# Substitutions in a helical minibinder against TssJ

The binder covered a surface of TssJ made up of a short helix with exposed nonpolar side chains, an adjacent strand, and loops rich in polar residues. This TssJ, a type VI secretion system lipoprotein, comes from the Bacteroidota/Chlorobiota group. All structures and outcomes below were computed, and none was tested in an experiment.

Target sequence: MKKNIHYILIFSFLIFFIEGCDEGISPEEEPLVAEAHGIEGTLYFTNWPPADSVIDLRLVAFLNYPPVDIISEVLQGRAKYTDKLPYGVDSINFTLILNPLPADTIRCIAVGQQFGNNIQEDWRLVGVYYTPGDSSFPGRVFIPPDSIVGGINIKVDYKKLPPQP

Starting binder, 91 residues: DYEELLKEFKKIYKKFQKIWKDPEDDEDVKEILEEILKSIKKLIKRINKALRELASSKSDEENEDYIRRYKLMLLLAEDLEREVEKKLKKQ

Here is the predicted structure of the unmutated complex.
């Protein structure tokens, strides 16, 4: 869990846990702690390439589809990404908080790999989220306000990479 | 602000890319690389200033998002600076 999220949760002792102290003096927690919205799920990995070709690895949520490219979408505030994902694991759970991006439809959720030393150019998608039962187009996910949408599961098979957008 | 710095980075990066797509300008390449190096060093200073100002302002989600985006731009700018310096040593 990211340090900022941890501090927010601790700080938000808040407020509804202390209903016995709901009289008058407790500051009402108006959404001063921004309510979080985002996605969570599990990434499954098979057929890892050599470690030196996986320079960086991130789960990315794109507001646009097709994206111009990963770096450009991030710089322009149209994508968010997780911290660096570990190499060599069979699976990992993730949570991606999209704040301050608006609660809206995410048009593509993918795993991106930096495969070469050019930080600007050397990225590829290695897994894409699909709505269950439909692998013809990246799954779109509507994120309601103040909600973490779960069940965003992606299989990353390095022997069968997705079409690159 | 952030958008102005991003525009400047894109302009510098495009100028760098053009060097390797237009081979007729070999003798001008050193001058262009030196100009790019001056521009990128100035941009790096402006990005660092913006990061310091954001670090001293109150912490909220929007400021944290801009800090992340500035840090990515800084990483890219520093990488470009190193590539330009490397190319200049070969001139």
């Amino acid at each position: 869990m990211k340090k900022n999220i941890h501090y927010i949760l601790i700080f938000s002792f808040l407020i509804f846990f202390i209903e016995g102290c709901d009289e008058g003096i407790s500051p009402e927690e108006e959404p001063l702690v921004a309510e979080a919205h985002g996605i969570e799920g599990t990434l499954y990995f098979t057929n890892w390439p050599p470690a030196d070709s996986v320079i960086d690895l991130r789960l990315v949520a794109f507001l646009n589809y097709p994206p111009v490219d990963i770096i450009s979408e991030v710089l322009q505030g149209r994508a968010k990404y997780t911290d660096k994902l570990p190499y060599g694991v069979d699976s990992i759970n993730f949570t991606l908080i999209l704040n301050p991006l608006p609660a809206d439809t995410i048009r593509c959720i993918a795993v991106g790999q930096q495969f070469g030393n050019n930080i600007q150019e050397d990225w590829r998608l290695v897994g894409v989220y699909y709505t269950p039962g439909d692998s013809s187009f990246p799954g779109r996910v509507f994120i309601p306000p103040d909600s973490i949408v779960g069940g965003i599961n992606i299989k990353v098979d390095y022997k069968k990479l997705p079409p690159q957008p | 602000d952030y958008e102005e710095l991003l525009k400047e980075f894109k302009k510098i990066y495009k100028k760098f890319q053009k060097i390797w797509k237009d081979p007729e300008d070999d003798e001008d390449v050193k001058e262009i690389l030196e100009e790019i190096l001056k521009s990128i060093k100035k941009l790096i200073k402006r990005i660092n200033k913006a990061l310091r100002e954001l670090a001293s302002s109150k912490s909220d989600e929007e400021n944290e998002d801009y800090i992340r985006r500035y840090k990515l731009m800084l990483l890219l700018a520093e990488d470009l600076e190193r590539e330009v310096e490397k190319k200049l040593k070969k001139q």

The binder faced the target with helix 1, which reached target L75, Q120 and E121, and helix 3, which ran from target N99 and P100 past V74 and L75 to I119. Each variant was built on the best design so far, called the template, and compared with it. All substitutions were in the binder.

## The target helix and the Q120 loop

F16Y added a hydroxyl to a helix 1 residue with no stable target contact. The variant ranked worse. Y16 lay against target I119, but the binder adopted a different pose, so this contact may have come at the expense of the original fit.

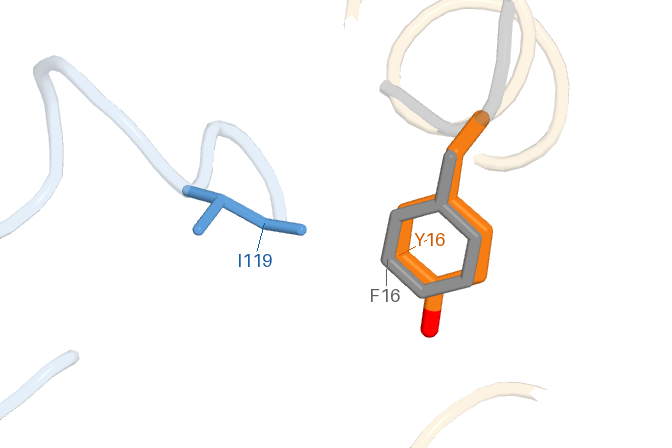
F16Y near target I119, with the old side chain gray, the new one orange and target residues blue, as in all close-ups. The close-ups each come from a single predicted structure, whose polar contacts are dashed; the description keeps to bonds found in a majority of the models.

L72K replaced a helix 3 leucine that rested on target V74 and L75. The modelled interaction became far weaker, and no reliable pose emerged. Burying a charge against these nonpolar side chains was probably too costly.

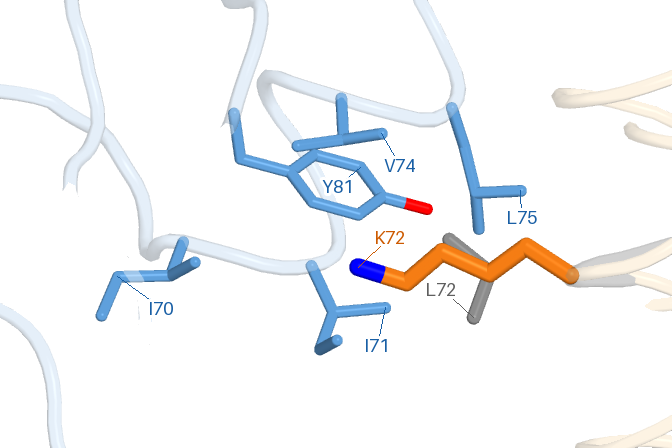
L72K with target I71, V74, L75 and Y81.

F9Y altered a helix 1 ring that only grazed target Q120. The modelled interface improved, and this variant became the template. Y9 hydrogen-bonded to Q120, and binder L76 gained contact with target L75. The hydroxyl apparently supplied a polar partner while preserving the ring's bulk.

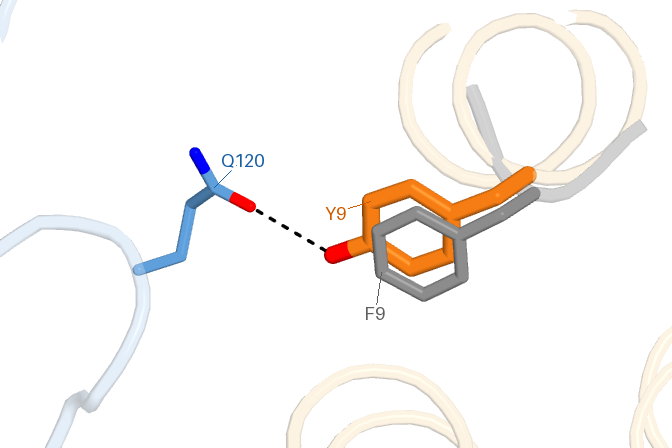
F9Y beside target Q120.

Y9S, K10E and L72F were combined next. Y9 had bonded to target Q120, K10 had brushed Q76, and L72 had sat against I71, V74 and L75. The predicted effect was strongly negative, leaving the binder without a dependable placement. Either the lost tyrosine or crowding by F72 could explain this, and the charge reversal was not tested separately.

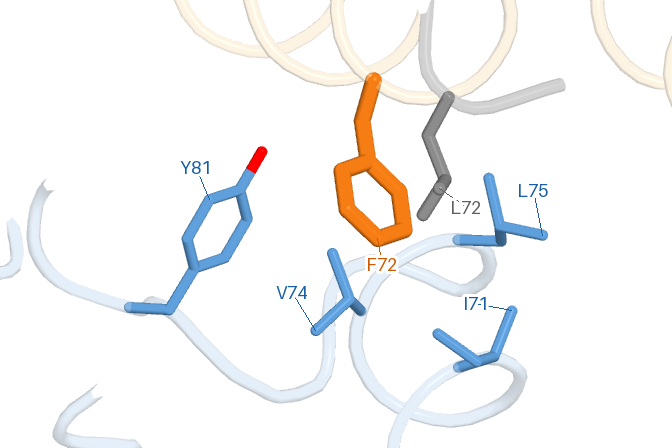
L72F among target I71, V74, L75 and Y81.

Y9N and Y13H exchanged two helix 1 tyrosines, the first bonded to target Q120 and the second resting on Q120 and bonded to E121. This variant ranked far worse. Neither replacement kept a stable contact, and a shift in pose cost interactions with target N99 and P100. The shorter side chains probably could not reach the Q120 loop.

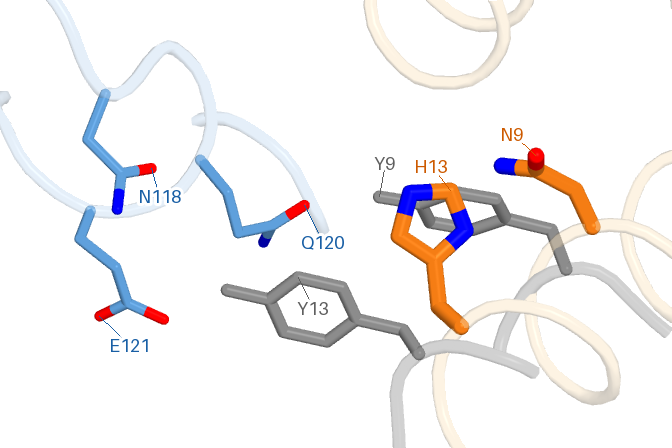
Y13H and Y9N near target N118, Q120 and E121.

L6I, D65G and L76S spanned both helices. L6 had touched target L75, D65 had formed a salt bridge with K80 and contacted P100, and L76 had nestled among I71, L75, I119 and Q120. The modelled interface deteriorated sharply, with no credible pose. Loss of the salt bridge, loss of nonpolar packing and glycine's tendency to loosen a helix were all plausible causes.

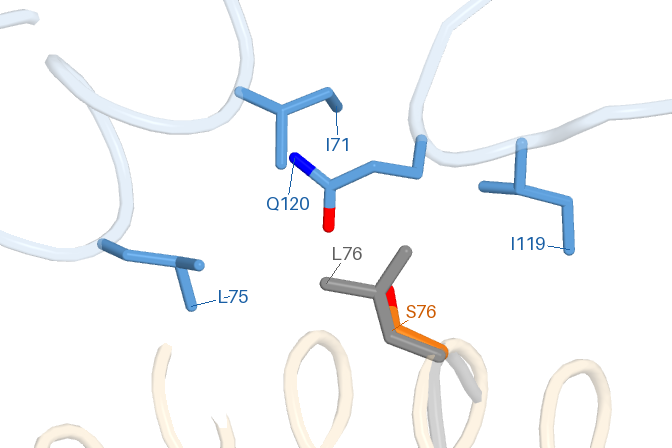
L76S with target I71, L75, I119 and Q120.

## The P100 edge and the loop contacts

E62R reversed the charge of a helix 3 residue that barely reached target P100. The ranking was essentially unchanged, and the template was kept. R62 made the same marginal contact, suggesting that charge mattered little here.

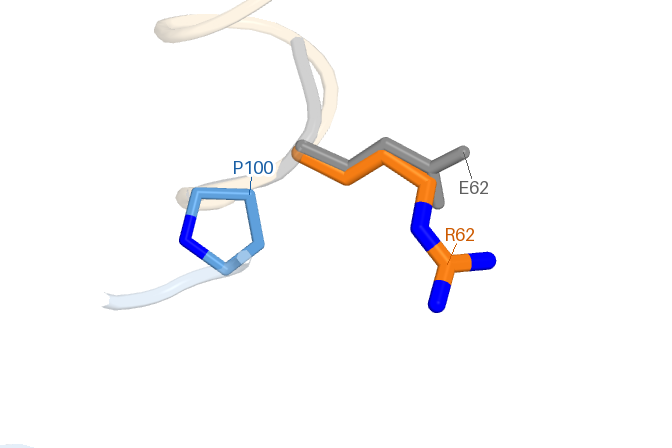
E62R beside target P100.

Y13V removed the helix 1 ring that lay on target Q120 and hydrogen-bonded to E121. The modelled interaction weakened greatly. V13 had no lasting contact, the pose moved, and the bond from binder Y9 to Q120 disappeared, as did contacts with target N99 and P100. This single substitution suggested that Y13 helped position the whole binder.

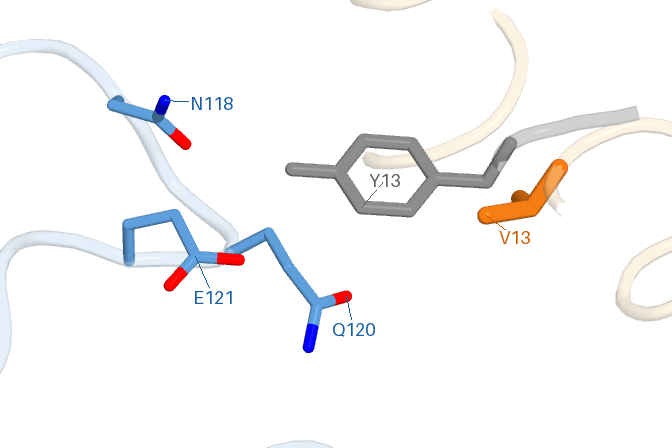
Y13V near target N118, Q120 and E121.

E62D and R68P changed two helix 3 residues, one skimming target P100 and the other close to the like charge of K80. The variant ranked much worse. Neither new residue engaged the target, and binder E61 lost target N99 as the pose shifted. Proline, which breaks helical hydrogen bonding, was the likelier cause, although it was not isolated.

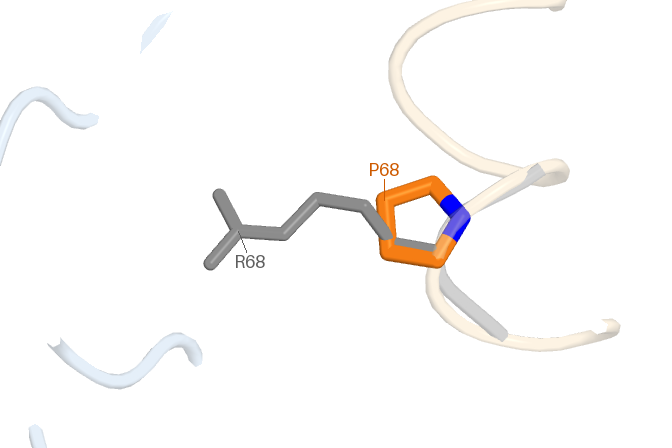
Close-up of R68P in the binder.

R68Q alone neutralized the same positive charge near target K80. The predicted effect was negligible, and the substitution was not retained. Q68 settled against target Y81. Any repulsion from the arginine had apparently been minor, or was offset by other effects.

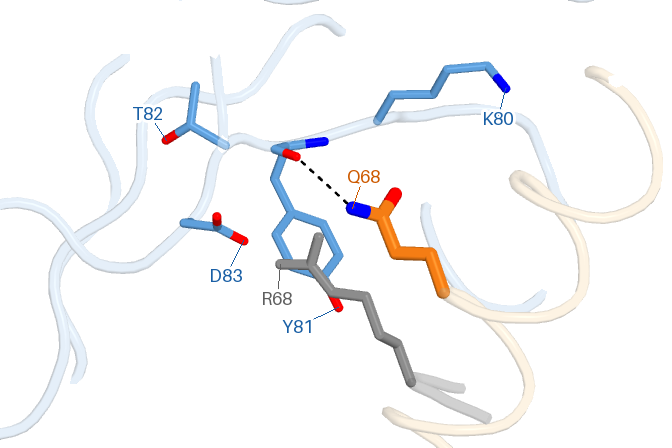
R68Q with target K80, Y81, T82 and D83.

## The flanks of the target helix

K10F, S56K and E61D were introduced together. K10 had only brushed target Q76, S56 in helix 2 had no persistent contact, and E61 had touched and hydrogen-bonded to N99. The modelled interaction grew stronger, and all three substitutions entered the template. F10 covered target S72 and L75, and binder L6 gained Q76. D61 touched N99 and P100 without the hydrogen bond, while K56 made no stable contact. Added packing by the ring was a plausible explanation, but individual contributions could not be separated.

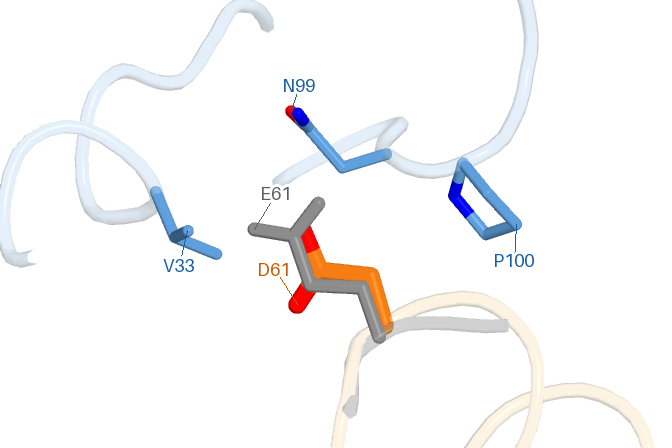
E61D near target V33, N99 and P100.

D65N, L75V and L76F all fell in helix 3. D65 had paired with target K80 and touched P100, binder L75 had rested on I119, and L76 had contacted target I71, L75, I119 and Q120. The ranking dropped steeply, and the binder could not be placed with confidence. Asparagine cannot form the salt bridge, and the reshaped nonpolar pair may have fitted poorly around I119.

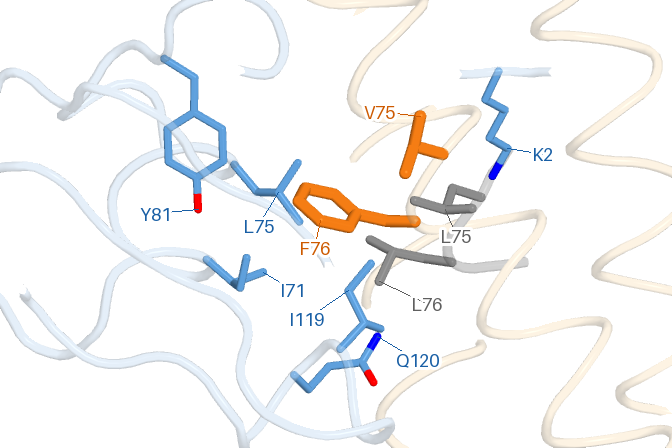
L76F and L75V with target I71, L75, I119 and Q120.

E62K and R69V replaced the glutamate at the fringe of target P100 and an arginine hydrogen-bonded to the backbone of target L75. The modelled interface deteriorated substantially. K62 had no stable contact, V69 scarcely met target V74 and L75, and the shifted binder lost contacts with Q76 and N99. Since a positive charge at position 62 had been tolerated, the missing backbone bond was the more likely cause.

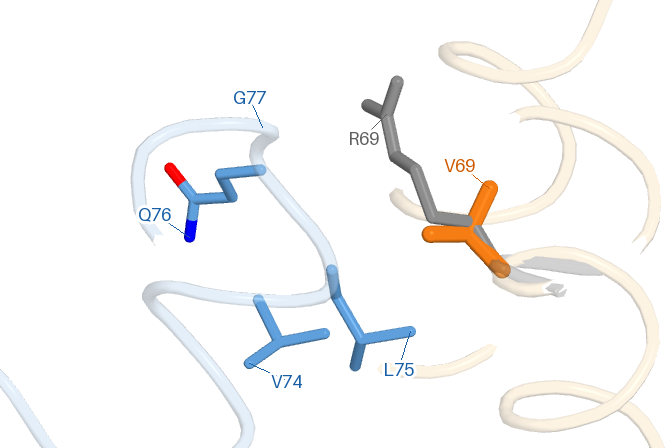
R69V beside target V74, L75, Q76 and G77.

Y9H, R68S and L76Q altered the tyrosine bonded to target Q120, an arginine with no steady contact in this template, and the leucine between target I71, L75, I119 and Q120. The predicted effect was heavily negative, and no convincing pose was found. Histidine may have been too short for the bond, and glutamine too polar for the largely nonpolar site.

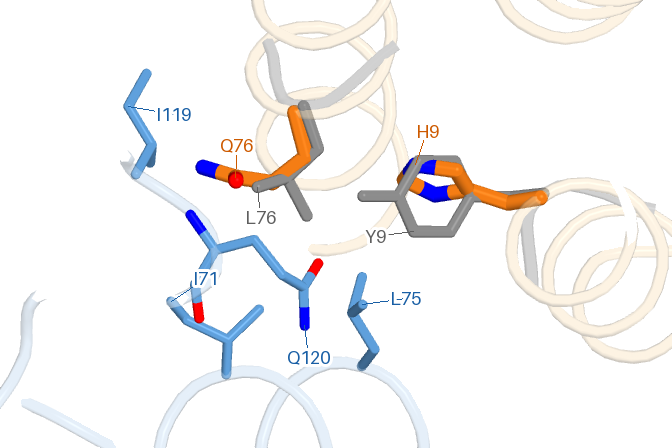
L76Q and Y9H with target I71, L75, I119 and Q120.

F10A and R69M removed the ring on target S72 and L75 and the hydrogen bond to that leucine's backbone. The modelled interaction became much weaker. A10 lost touch with the target, M69 only grazed V74, L75 and G77, and binder L6 left Q76 as the pose moved. Methionine is long but its side chain cannot donate a hydrogen bond, so both substitutions may have contributed.

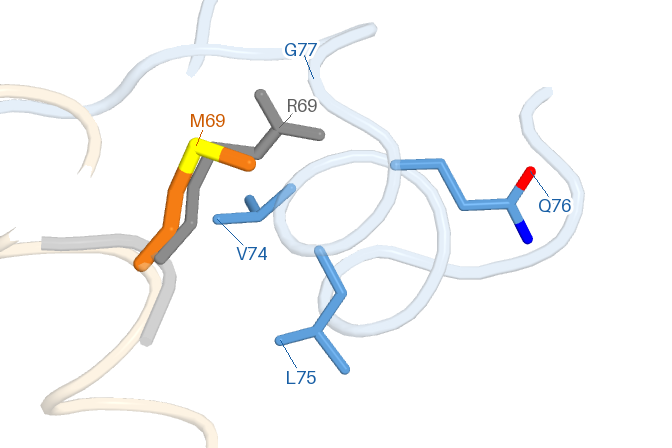
R69M beside target V74, L75, Q76 and G77.

## The N118 to E121 loop and the helix beside it

Q17R, E85K and Q91L changed a helix 1 glutamine, here in faint contact with target E121, and two residues near the C-terminus with no stable target contact. The variant ranked about the same, so the template stood. R17 lay against E121 and formed a salt bridge, while K85 and L91 stayed unengaged. The contacts did not explain why the new ion pair brought no net gain.

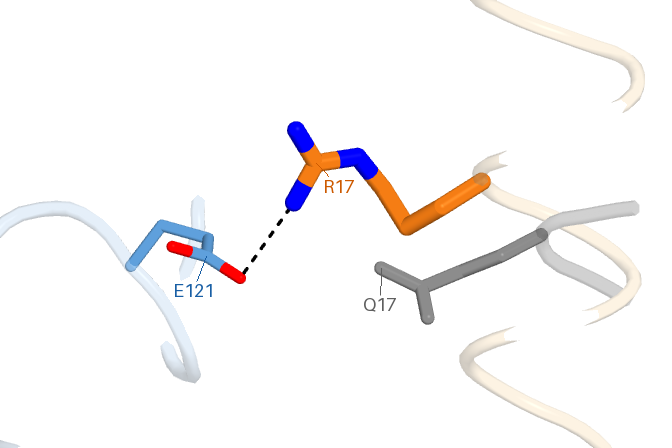
Q17R beside target E121.

L76V and E83L changed the helix 3 leucine contacting target I71, L75, I119 and Q120, and a glutamate with no regular partner on the target. The predicted effect was positive, and both were carried forward. V76 retained only I119, while L83 lay on N118. Binder D79 gained a hydrogen bond to the I119 backbone, F10 reached target Q76, and M73 met target L75, although D61 lost N99 and P100. The smaller valine may have let the helix settle closer while L83 extended the interface, but neither was tested alone.

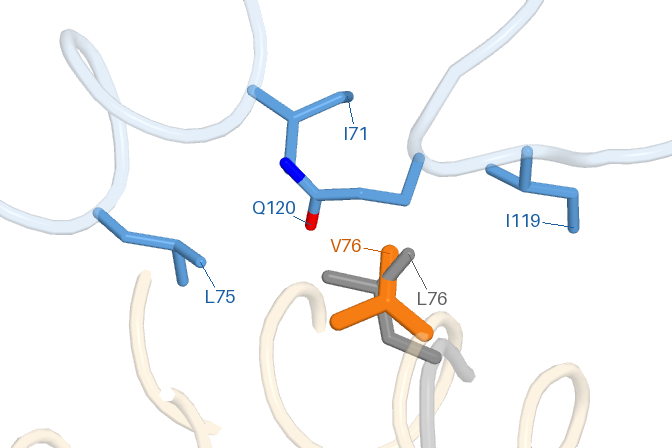
L76V with target I71, L75, I119 and Q120.

F10L, Q17A and R69N replaced the ring on target S72 and Q76, a glutamine now hydrogen-bonded to E121, and the arginine bonded to the target L75 backbone. The variant ranked far worse. L10 and N69 barely reached the target helix, A17 had no stable contact, and packing against target I71, L75 and P100 was lost elsewhere. The smaller side chains probably fell short of their partners.

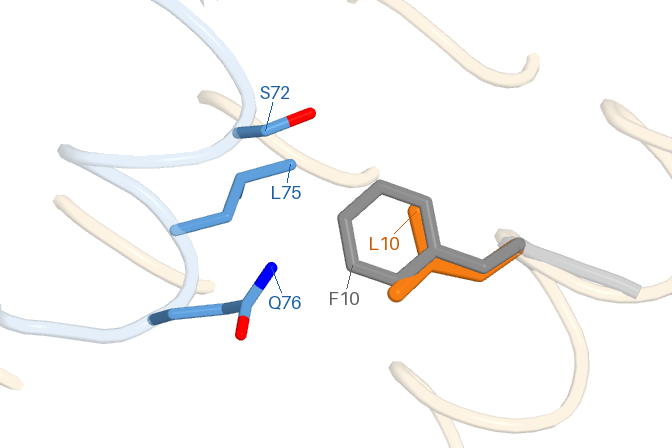
F10L near target S72, L75 and Q76.

## What the predictions favor on TssJ

The best design carried F9Y, K10F, S56K, E61D, L76V and E83L. It ranked far better than the starting binder, and its interface was predicted with confidence.

Final binder: DYEELLKEYFKIYKKFQKIWKDPEDDEDVKEILEEILKSIKKLIKRINKALRELAKSKSDDENEDYIRRYKLMLLVAEDLERLVEKKLKKQ

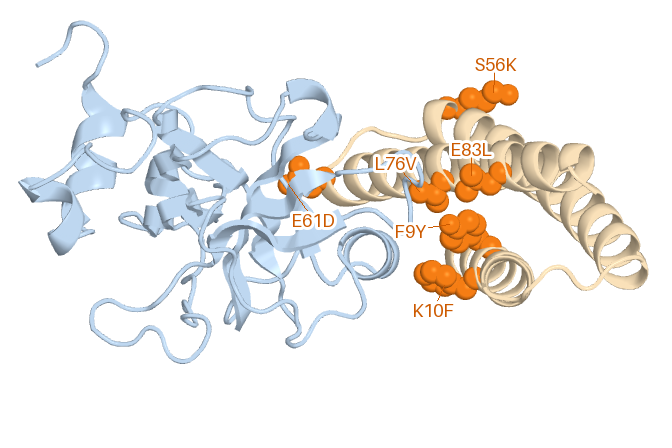
The final complex, with the target pale blue, the binder pale orange and side chains that differ from the start as orange spheres.

The predictions favored nonpolar packing around target I71, V74, L75 and I119, supplied by binder L6, L72, M73, L75 and a compact aliphatic residue at position 76. Tyrosines at binder positions 9 and 13 had the reach and hydroxyls to engage target Q120 and E121, and single substitutions supported both. Evidence from combined substitutions also favored phenylalanine at 10 over the target helix, leucine at 83 against target N118, arginine at 69 for the target L75 backbone, and aspartate at 65 opposite target K80. Binder Q17, D79 and R82 added hydrogen bonds to the target's N117 to E121 loop.

Binder positions 62 and 68 tolerated a change of charge, and a new contact did not by itself ensure stronger predicted binding. The predictions argued against a charge at binder position 72, tyrosine at 16 and shortening either interface tyrosine. Less directly, they disfavored polar or bulky residues at 76, loss of the arginine at 69, and proline or glycine within helix 3.